Student: The target is a bacterial methionine aminopeptidase, with this sequence: MNIHIKSNVEIEKMRKSGQVLAFVLDHLKKIAKAGMTTKELDVEAEKIIRQNKMLPSFKGYNGFPASICTPINEEVVHTIPSDRRLKDGDLLTVDAGVTYEGLITDAAVIIPIGSVSKEITDFIKTAERALTEAILMVKPGNRVGDISNAIQKVIEGKGYSVVRELTGHGVGYHLHEEPTVYNYGKKGSGVSLKPGMAMAIEPIFTMGQRYIKTLKDNWNIVTKDGSLATQIEHTVLVTANGCEILTLLKS

The starting design is a 68-residue minibinder: MKDPKAMFKEIKKEARKKGLDIELIGFVEPSFLPIGEYTEETLKNLMAAYMVPKKTRELMLKVYEKYK

This is the structural model for those sequences.
Amino acid sequence: MNIHIKSNVEIEKMRKSGQVLAFVLDHLKKIAKAGMTTKELDVEAEKIIRQNKMLPSFKGYNGFPASICTPINEEVVHTIPSDRRLKDGDLLTVDAGVTYEGLITDAAVIIPIGSVSKEITDFIKTAERALTEAILMVKPGNRVGDISNAIQKVIEGKGYSVVRELTGHGVGYHLHEEPTVYNYGKKGSGVSLKPGMAMAIEPIFTMGQRYIKTLKDNWNIVTKDGSLATQIEHTVLVTANGCEILTLLKS
Amino acid sequence: MKDPKAMFKEIKKEARKKGLDIELIGFVEPSFLPIGEYTEETLKNLMAAYMVPKKTRELMLKVYEKYK
Repeated sequence: MNIHIKSNVEIEKMRKSGQVLAFVLDHLKKIAKAGMTTKELDVEAEKIIRQNKMLPSFKGYNGFPASICTPINEEVVHTIPSDRRLKDGDLLTVDAGVTYEGLITDAAVIIPIGSVSKEITDFIKTAERALTEAILMVKPGNRVGDISNAIQKVIEGKGYSVVRELTGHGVGYHLHEEPTVYNYGKKGSGVSLKPGMAMAIEPIFTMGQRYIKTLKDNWNIVTKDGSLATQIEHTVLVTANGCEILTLLKS
Repeated sequence: MKDPKAMFKEIKKEARKKGLDIELIGFVEPSFLPIGEYTEETLKNLMAAYMVPKKTRELMLKVYEKYK
């Protein structure tokens, strides 16, 4: 088990990374509108990250060509920003990572474009509640399975489907570290949460069936049945008394 | 597929011989086993999920063909 406990110096670097990431995602949420391309959002995100003297973690990561992922509607994760224009009623997700002095944070936000249906609004509220309930489980004495179970209960309790292949994960020196944080599981299972652990917690689910397929670019993952999918994500740090959300924008 | 654990054992062995990073394989394997649907599609989905690099993906699919 290679779970990295972050030092005070590493934690401070992750705090700085997380605040820039939070600012980037908040900014994209404010500017994204019908008629913009997903590539325009990518350019804007990279500009802000580099202006803060940090690096976009996804760009060049195992050949990924952009700074953010921009799945829309039936697209689940890892969609490359393109000339695709946002349309009124689209459900956009933006996922990004920021590297500061070798330390990474990872987060995603959900951006409804223009007027969206009540069905989409309820879907977004479920994502937000799943993440909130998951984060409440992040404290010493709990286990990863407590996080996983909380996510599963919220999502499946609304009749939505967890995407079993897609998980949260440890993060810090690498984009993906131990432990894996499944979005399904038994309460009380898995590794113990300890102060200094940092994890990306990311509910990923569909409005329809759980099955997905990877497109020919080997990046873009879509729902098999064409149903809507979304993701919401924070990087959290386990503290002595609970957790700190590193990617929550501070006032 | 009848023996996904043996498949991953061979994948790691071949990856070490080729000097490929085995760390992402170590994330794919524990996610693959509990899904219970040991198909090429599931393997490809997990490789995309963990952003597995091209050379490692090609190796994993080559070994998968042997065990399917």

Where does it sit?

Tutor: Every structure and outcome here is a prediction, with no binding measurement behind it. Binder helix 2 runs past target loop residues H176, E177, E178 and Y182. Helix 3 lies against the target's E165, H78 and strand residues I212, T214 and I221. In the following binder loop, M51 nestles among target Y61, F64, H78 and W219. Binder E37 and E41 form salt bridges with target R210 and K224, respectively. This design is the first incumbent, the best so far, against which a mutant is judged.

Student: What happens with F27->D and A48->R together in the binder?

Tutor: Predicted affinity falls sharply. F27 in helix 2 normally rests on target H176, E177 and E178, while A48 in helix 3 fits against target T214 and I221. The mutant has no reliable pose. Aspartate may be repelled by the glutamates, and arginine may be too large, but their effects cannot be separated.

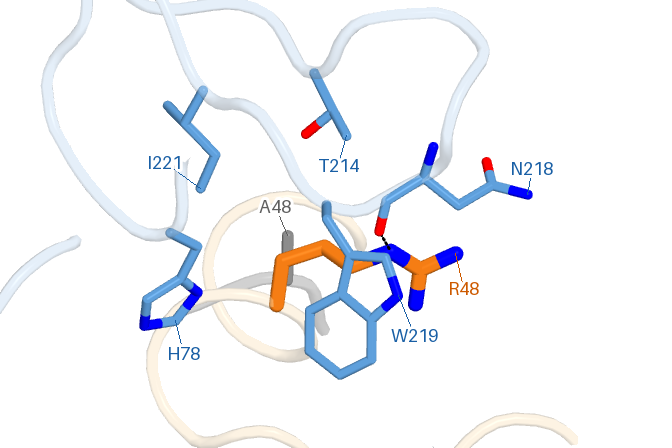
Binder A48->R near target H78, T214 and I221, with the old side chain gray, the new one orange and target residues blue. The close-ups each come from a single predicted structure, whose polar contacts are dashed; only those that persist from model to model count as bonds in the text.

Student: And S31->P, in helix 2?

Tutor: Predicted affinity falls. Proline packs against target Y182, which serine only grazes, but binder P30 loses its backbone hydrogen bond to that tyrosine, and binder I35 leaves target E165. A second consecutive proline may distort the helix.

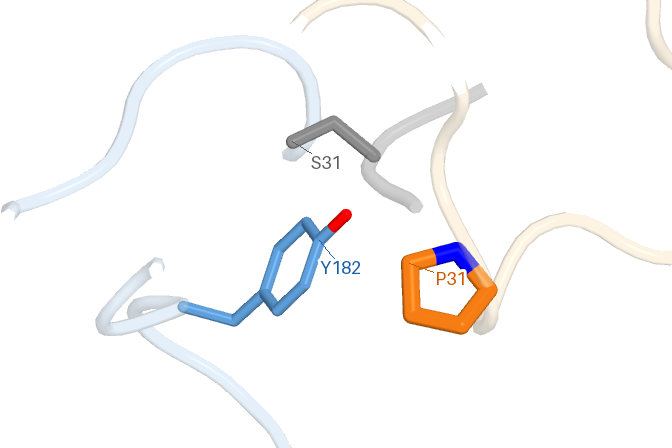
Binder S31->P beside target Y182, with the old binder laid onto the new pose.

Student: What about E37->K with Y50->E?

Tutor: There is a large fall in predicted affinity. In the incumbent, loop residue E37 pairs with target R210, and Y50 in helix 3 hydrogen-bonds to target T167 while leaning on H176. The mutant cannot be placed confidently. Lysine facing arginine could be responsible, as could the missing aromatic ring.

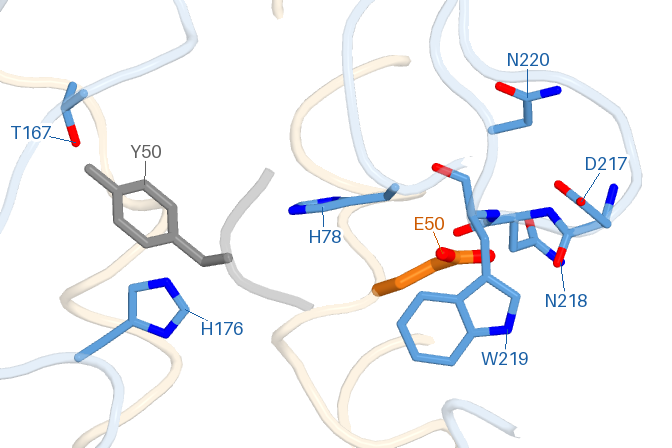
Binder Y50->E near target T167 and H176, laid onto the earlier design's pose.

Student: What does N45->D do in helix 3?

Tutor: Predicted affinity falls steeply. N45 hydrogen-bonds to target E165 and T214 and to the backbone of I212 and T214. Aspartate keeps the shape but cannot donate side-chain hydrogen bonds, and it would bring negative charge beside E165. That may be why no dependable pose emerges.

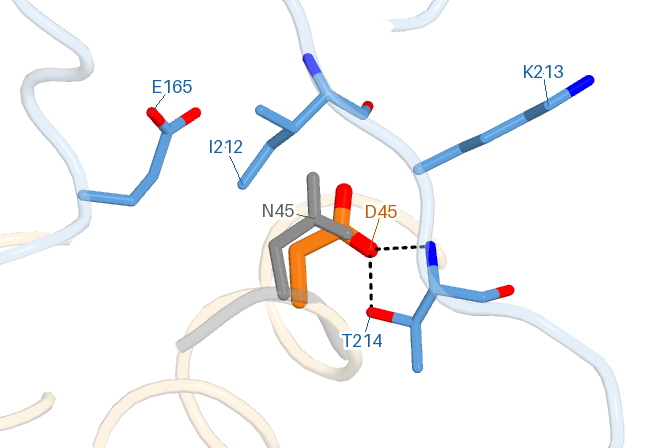
Binder N45->D with target E165, I212 and T214.

Student: And N45->Q?

Tutor: Here too predicted affinity falls a long way, and the binder's position becomes uncertain. Glutamine keeps the amide but adds a methylene, so it probably overshoots the partners that asparagine reaches on the target strand.

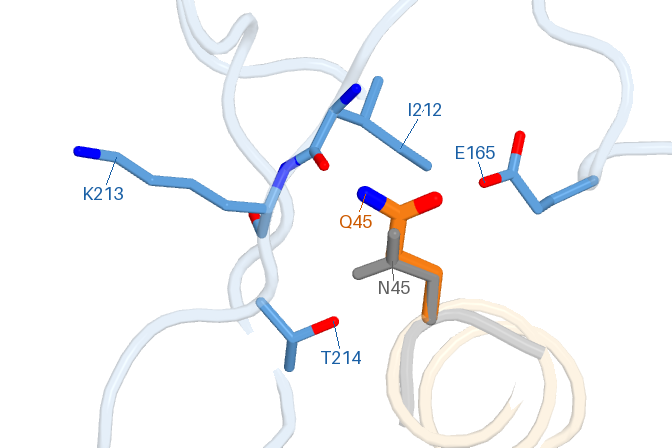
Binder N45->Q near target E165, I212 and T214, laid onto the earlier design's pose.

Student: How does A48->V fare?

Tutor: Its predicted affinity falls sharply. Alanine's methyl sits against target T214 and I221 while its backbone hydrogen-bonds to target H78. Valine gives no trustworthy pose. Its branched side chain may crowd this close approach, and it is also less suited to a helix.

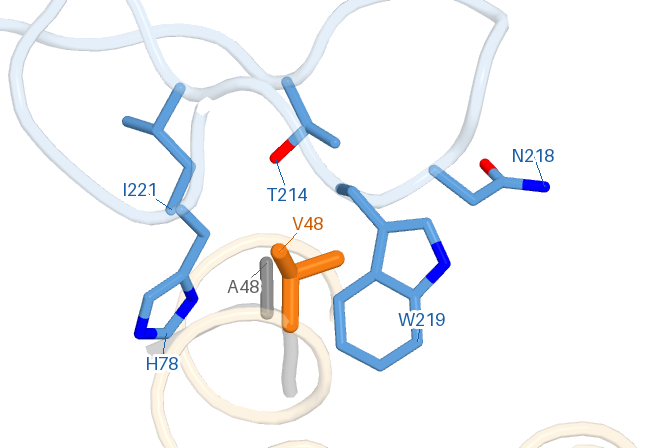
Binder A48->V among target H78, T214 and I221.

Student: What about N45->W?

Tutor: Predicted affinity falls heavily, with no settled pose. A bulky indole seems unable to reproduce the compact amide's hydrogen bonds between target E165 and the strand.

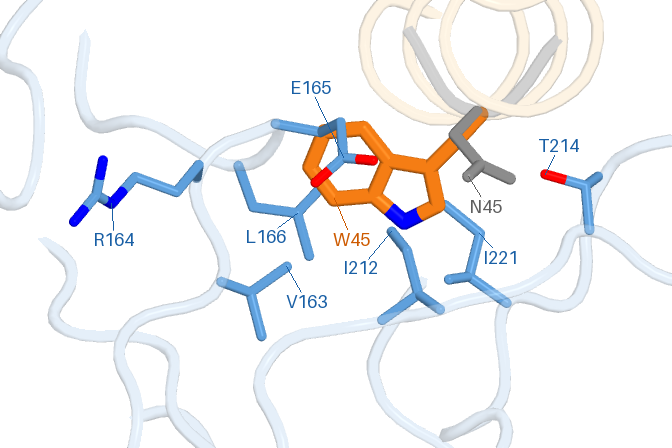
Binder N45->W near target E165, I212 and T214, laid onto the earlier design's pose.

Student: And N45->S?

Tutor: The fall in predicted affinity is again large, and the new contacts cannot be read reliably. Serine is polar, but its short hydroxyl arm probably cannot span target E165, I212 and T214 as asparagine does.

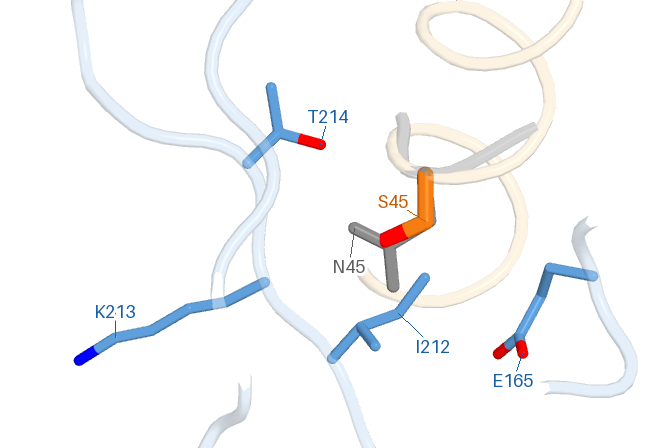
Binder N45->S with target E165, I212 and T214.

Student: What does P53->L do, in the loop after helix 3?

Tutor: Predicted affinity falls greatly. Proline rests against target N62, whereas the leucine mutant has no convincing placement. Proline restricts the backbone, so it may hold this loop in a shape that presents binder M51 to the target.

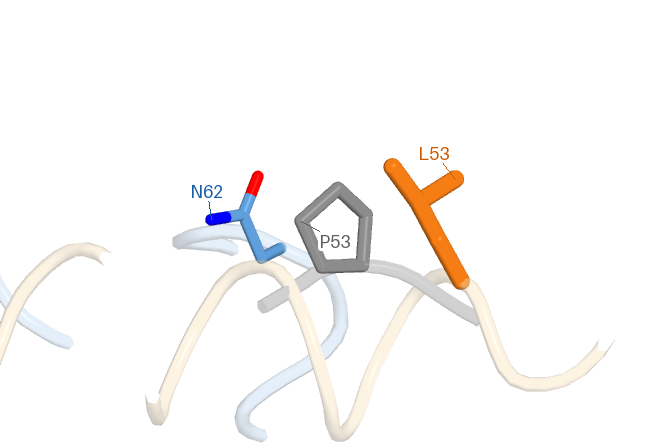
Binder P53->L beside target N62, laid onto the earlier design's pose.

Student: And L24->F, in helix 2?

Tutor: Predicted affinity is essentially unchanged, so the incumbent stays. Leucine only brushes target Y61 and N62. Phenylalanine packs against Y61, but binder R57 in helix 4 loses its contact with target N218, and the gain and loss may cancel.

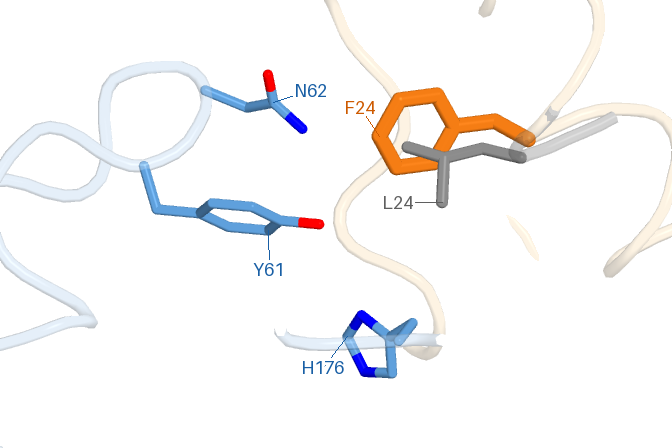
Binder L24->F with target Y61, N62 and H176.

Student: What happens with E37->R and N45->L?

Tutor: Predicted affinity falls far below the incumbent's, with no credible pose. Arginine would face target R210 with a like charge in place of a salt bridge, and leucine's side chain cannot make asparagine's hydrogen bonds. The single mutants suggest that losing N45 could suffice, so the cost at position 37 is unclear.

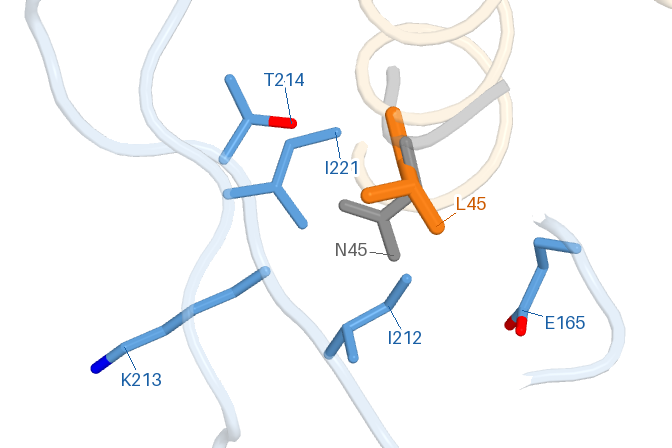
Binder N45->L among target E165, I212 and T214.

Student: What about E23->R, in helix 2?

Tutor: Predicted affinity rises, and this mutant becomes the incumbent. Glutamate hardly reaches target H174, whereas arginine packs against it and hydrogen-bonds to the backbone of target H176. A long side chain tipped with hydrogen-bond donors appears to suit this loop.

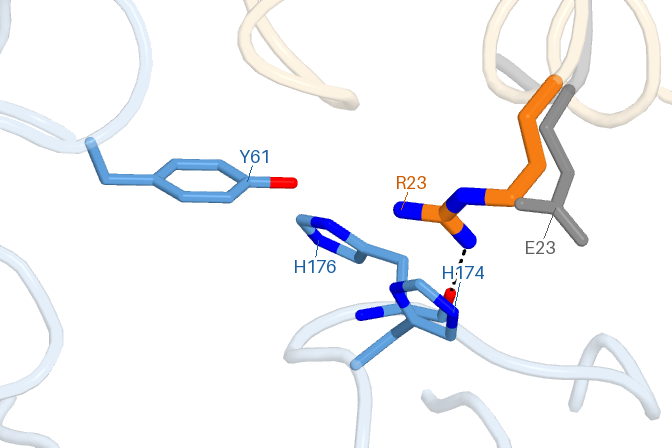
Binder E23->R beside target H174 and H176.

Student: With R23 in place, what does A48->E do?

Tutor: It makes predicted affinity fall sharply. Glutamate keeps alanine's contacts, adds a hydrogen bond to target H78, and packs against target H78 and W219. Binder R57 trades packing on target N218 for a hydrogen bond to its backbone. These contacts do not explain the loss. Crowding would fit valine and arginine here too, and burying a charge may add to the cost.

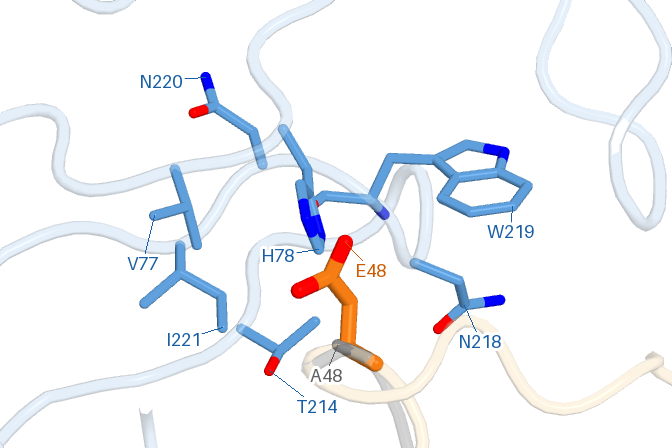
Binder A48->E among target H78, T214, W219 and I221.

Student: And L24->S with Y50->S?

Tutor: Predicted affinity falls by a wide margin. Position 24 gives up its faint contacts with target Y61, N62 and H176. At position 50, the hydrogen bond to target T167 disappears and serine only skims H176. Losing tyrosine looks the likelier cause, though the pair does not isolate it.

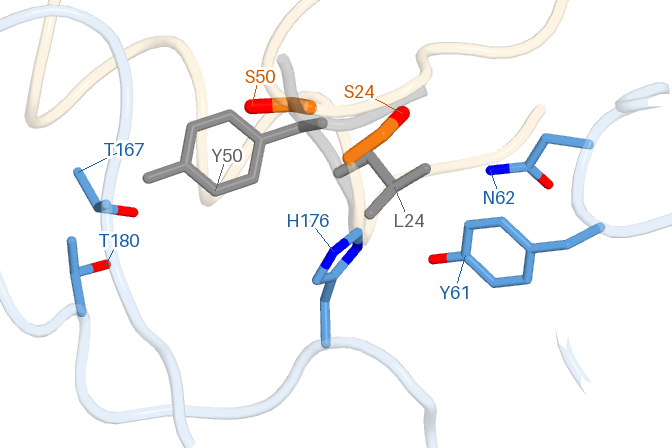
Binder Y50->S and L24->S with target Y61, N62, T167 and H176.

Student: How about T42->V with V52->L?

Tutor: Predicted affinity rises, so both substitutions join R23 in the incumbent. In helix 3, V42 grazes target E165 just as threonine does. In the loop, L52 lightly meets target N62, where valine has no lasting contact. Such small differences do not explain the gain, and neither substitution can take the credit alone.

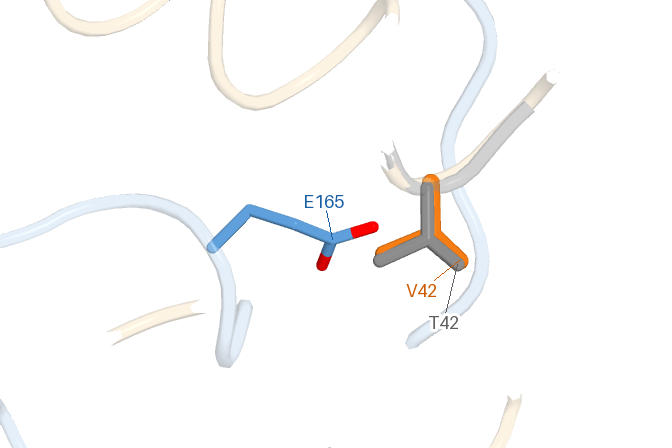
Binder T42->V beside target E165.

Student: What does P34->V do in helix 2?

Tutor: It brings a rise in predicted affinity and is carried forward. Proline scarcely meets target Y184, while valine packs against both Y182 and Y184. Binder R23 gains a hydrogen bond to target H174, and binder I35 reaches target R164, although binder P30 loses its backbone bond to Y182. Valine plausibly offers the rings a better nonpolar surface, and removing proline may let the helix settle.

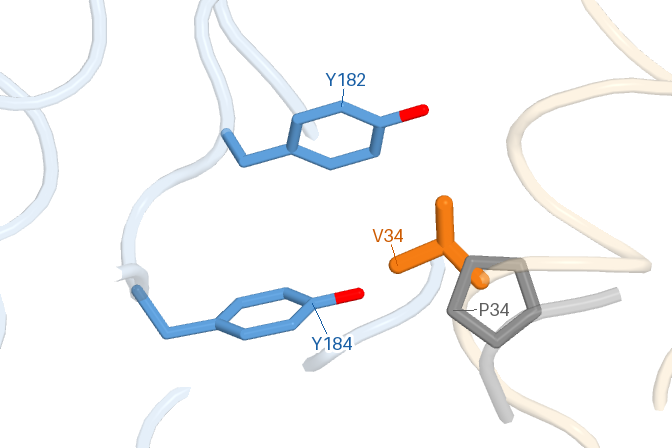
Binder P34->V with target Y182 and Y184.

Student: And L46->F with A49->V, both in helix 3?

Tutor: Predicted affinity falls. Phenylalanine rests on target E165, as leucine does. Valine packs against target E165 and L166, which alanine only brushes, but binder Y50 loses its hydrogen bond to target T167. Extra bulk at either position may nudge the helix out of place.

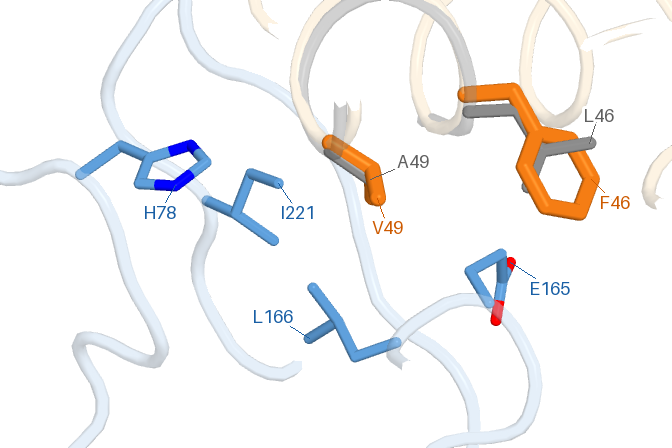
Binder A49->V and L46->F near target E165 and L166.

Student: What about K44->Y with A49->I, in the same helix?

Tutor: For this pair predicted affinity falls as well. Tyrosine turns lysine's glancing contact with target T214 into packing and hydrogen-bonds to target N218. Isoleucine presses on target E165, L166 and I221. However, binder R23 loses its hydrogen bond to target H174, and binder A48 leaves target I221, while binder R57 swaps packing on N218 for a bond to its backbone. The new contacts seem to displace existing ones, through either substitution or both.

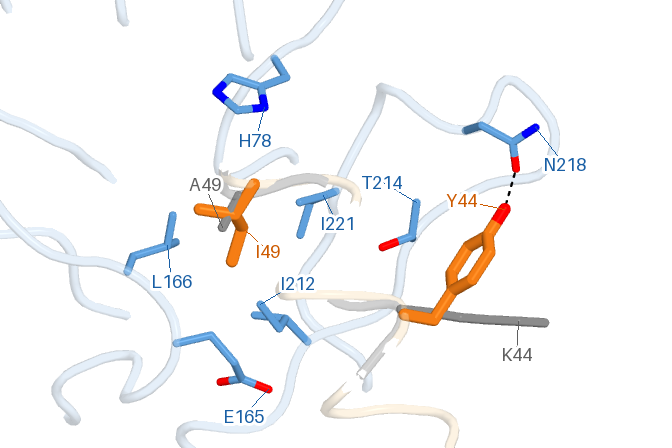
Binder A49->I and K44->Y with target E165, L166, T214, N218 and I221.

Student: Which design is best overall?

Tutor: The one carrying E23->R, P34->V, T42->V and V52->L. Its predicted affinity is far above the starting design's, and its interface is modelled with confidence. Its sequence is: MKDPKAMFKEIKKEARKKGLDIRLIGFVEPSFLVIGEYTEEVLKNLMAAYMLPKKTRELMLKVYEKYK

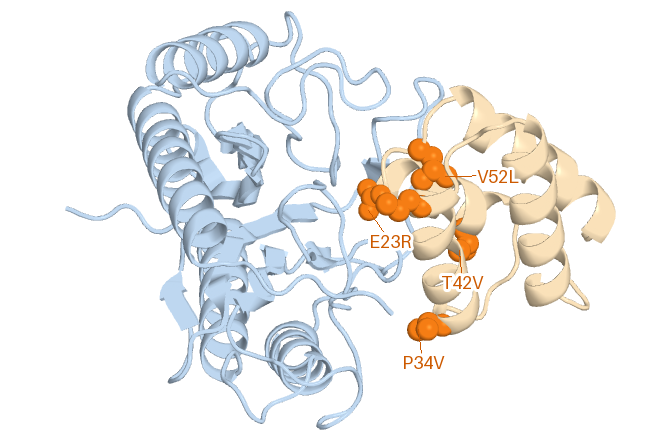
The whole final complex, with the target pale blue, the binder pale orange and the side chains that differ from the start as orange spheres.

Student: So what does this target want from a binder?

Tutor: The predictions favor a closely fitted helix 3, with asparagine at 45 bonding to target E165 and the strand, and a small alanine at 48. Paired substitutions suggest, less firmly, keeping alanine at 49, tyrosine at 50, an aromatic ring at 27 and an acid at 37. Proline is favored at 53. Binder M51 in its aromatic pocket and E41 opposite target K224 persist, though no mutant tests them.

Helix 2 offers room for gains: arginine at 23 for target H174 and H176, and a compact nonpolar side chain at 34 for target Y182 and Y184. Binder V42 and L52 are favored as a pair. The predictions argue against replacing N45, enlarging A48 or putting proline at 31, and against extra bulk in helix 3 that gains contacts at the expense of existing hydrogen bonds.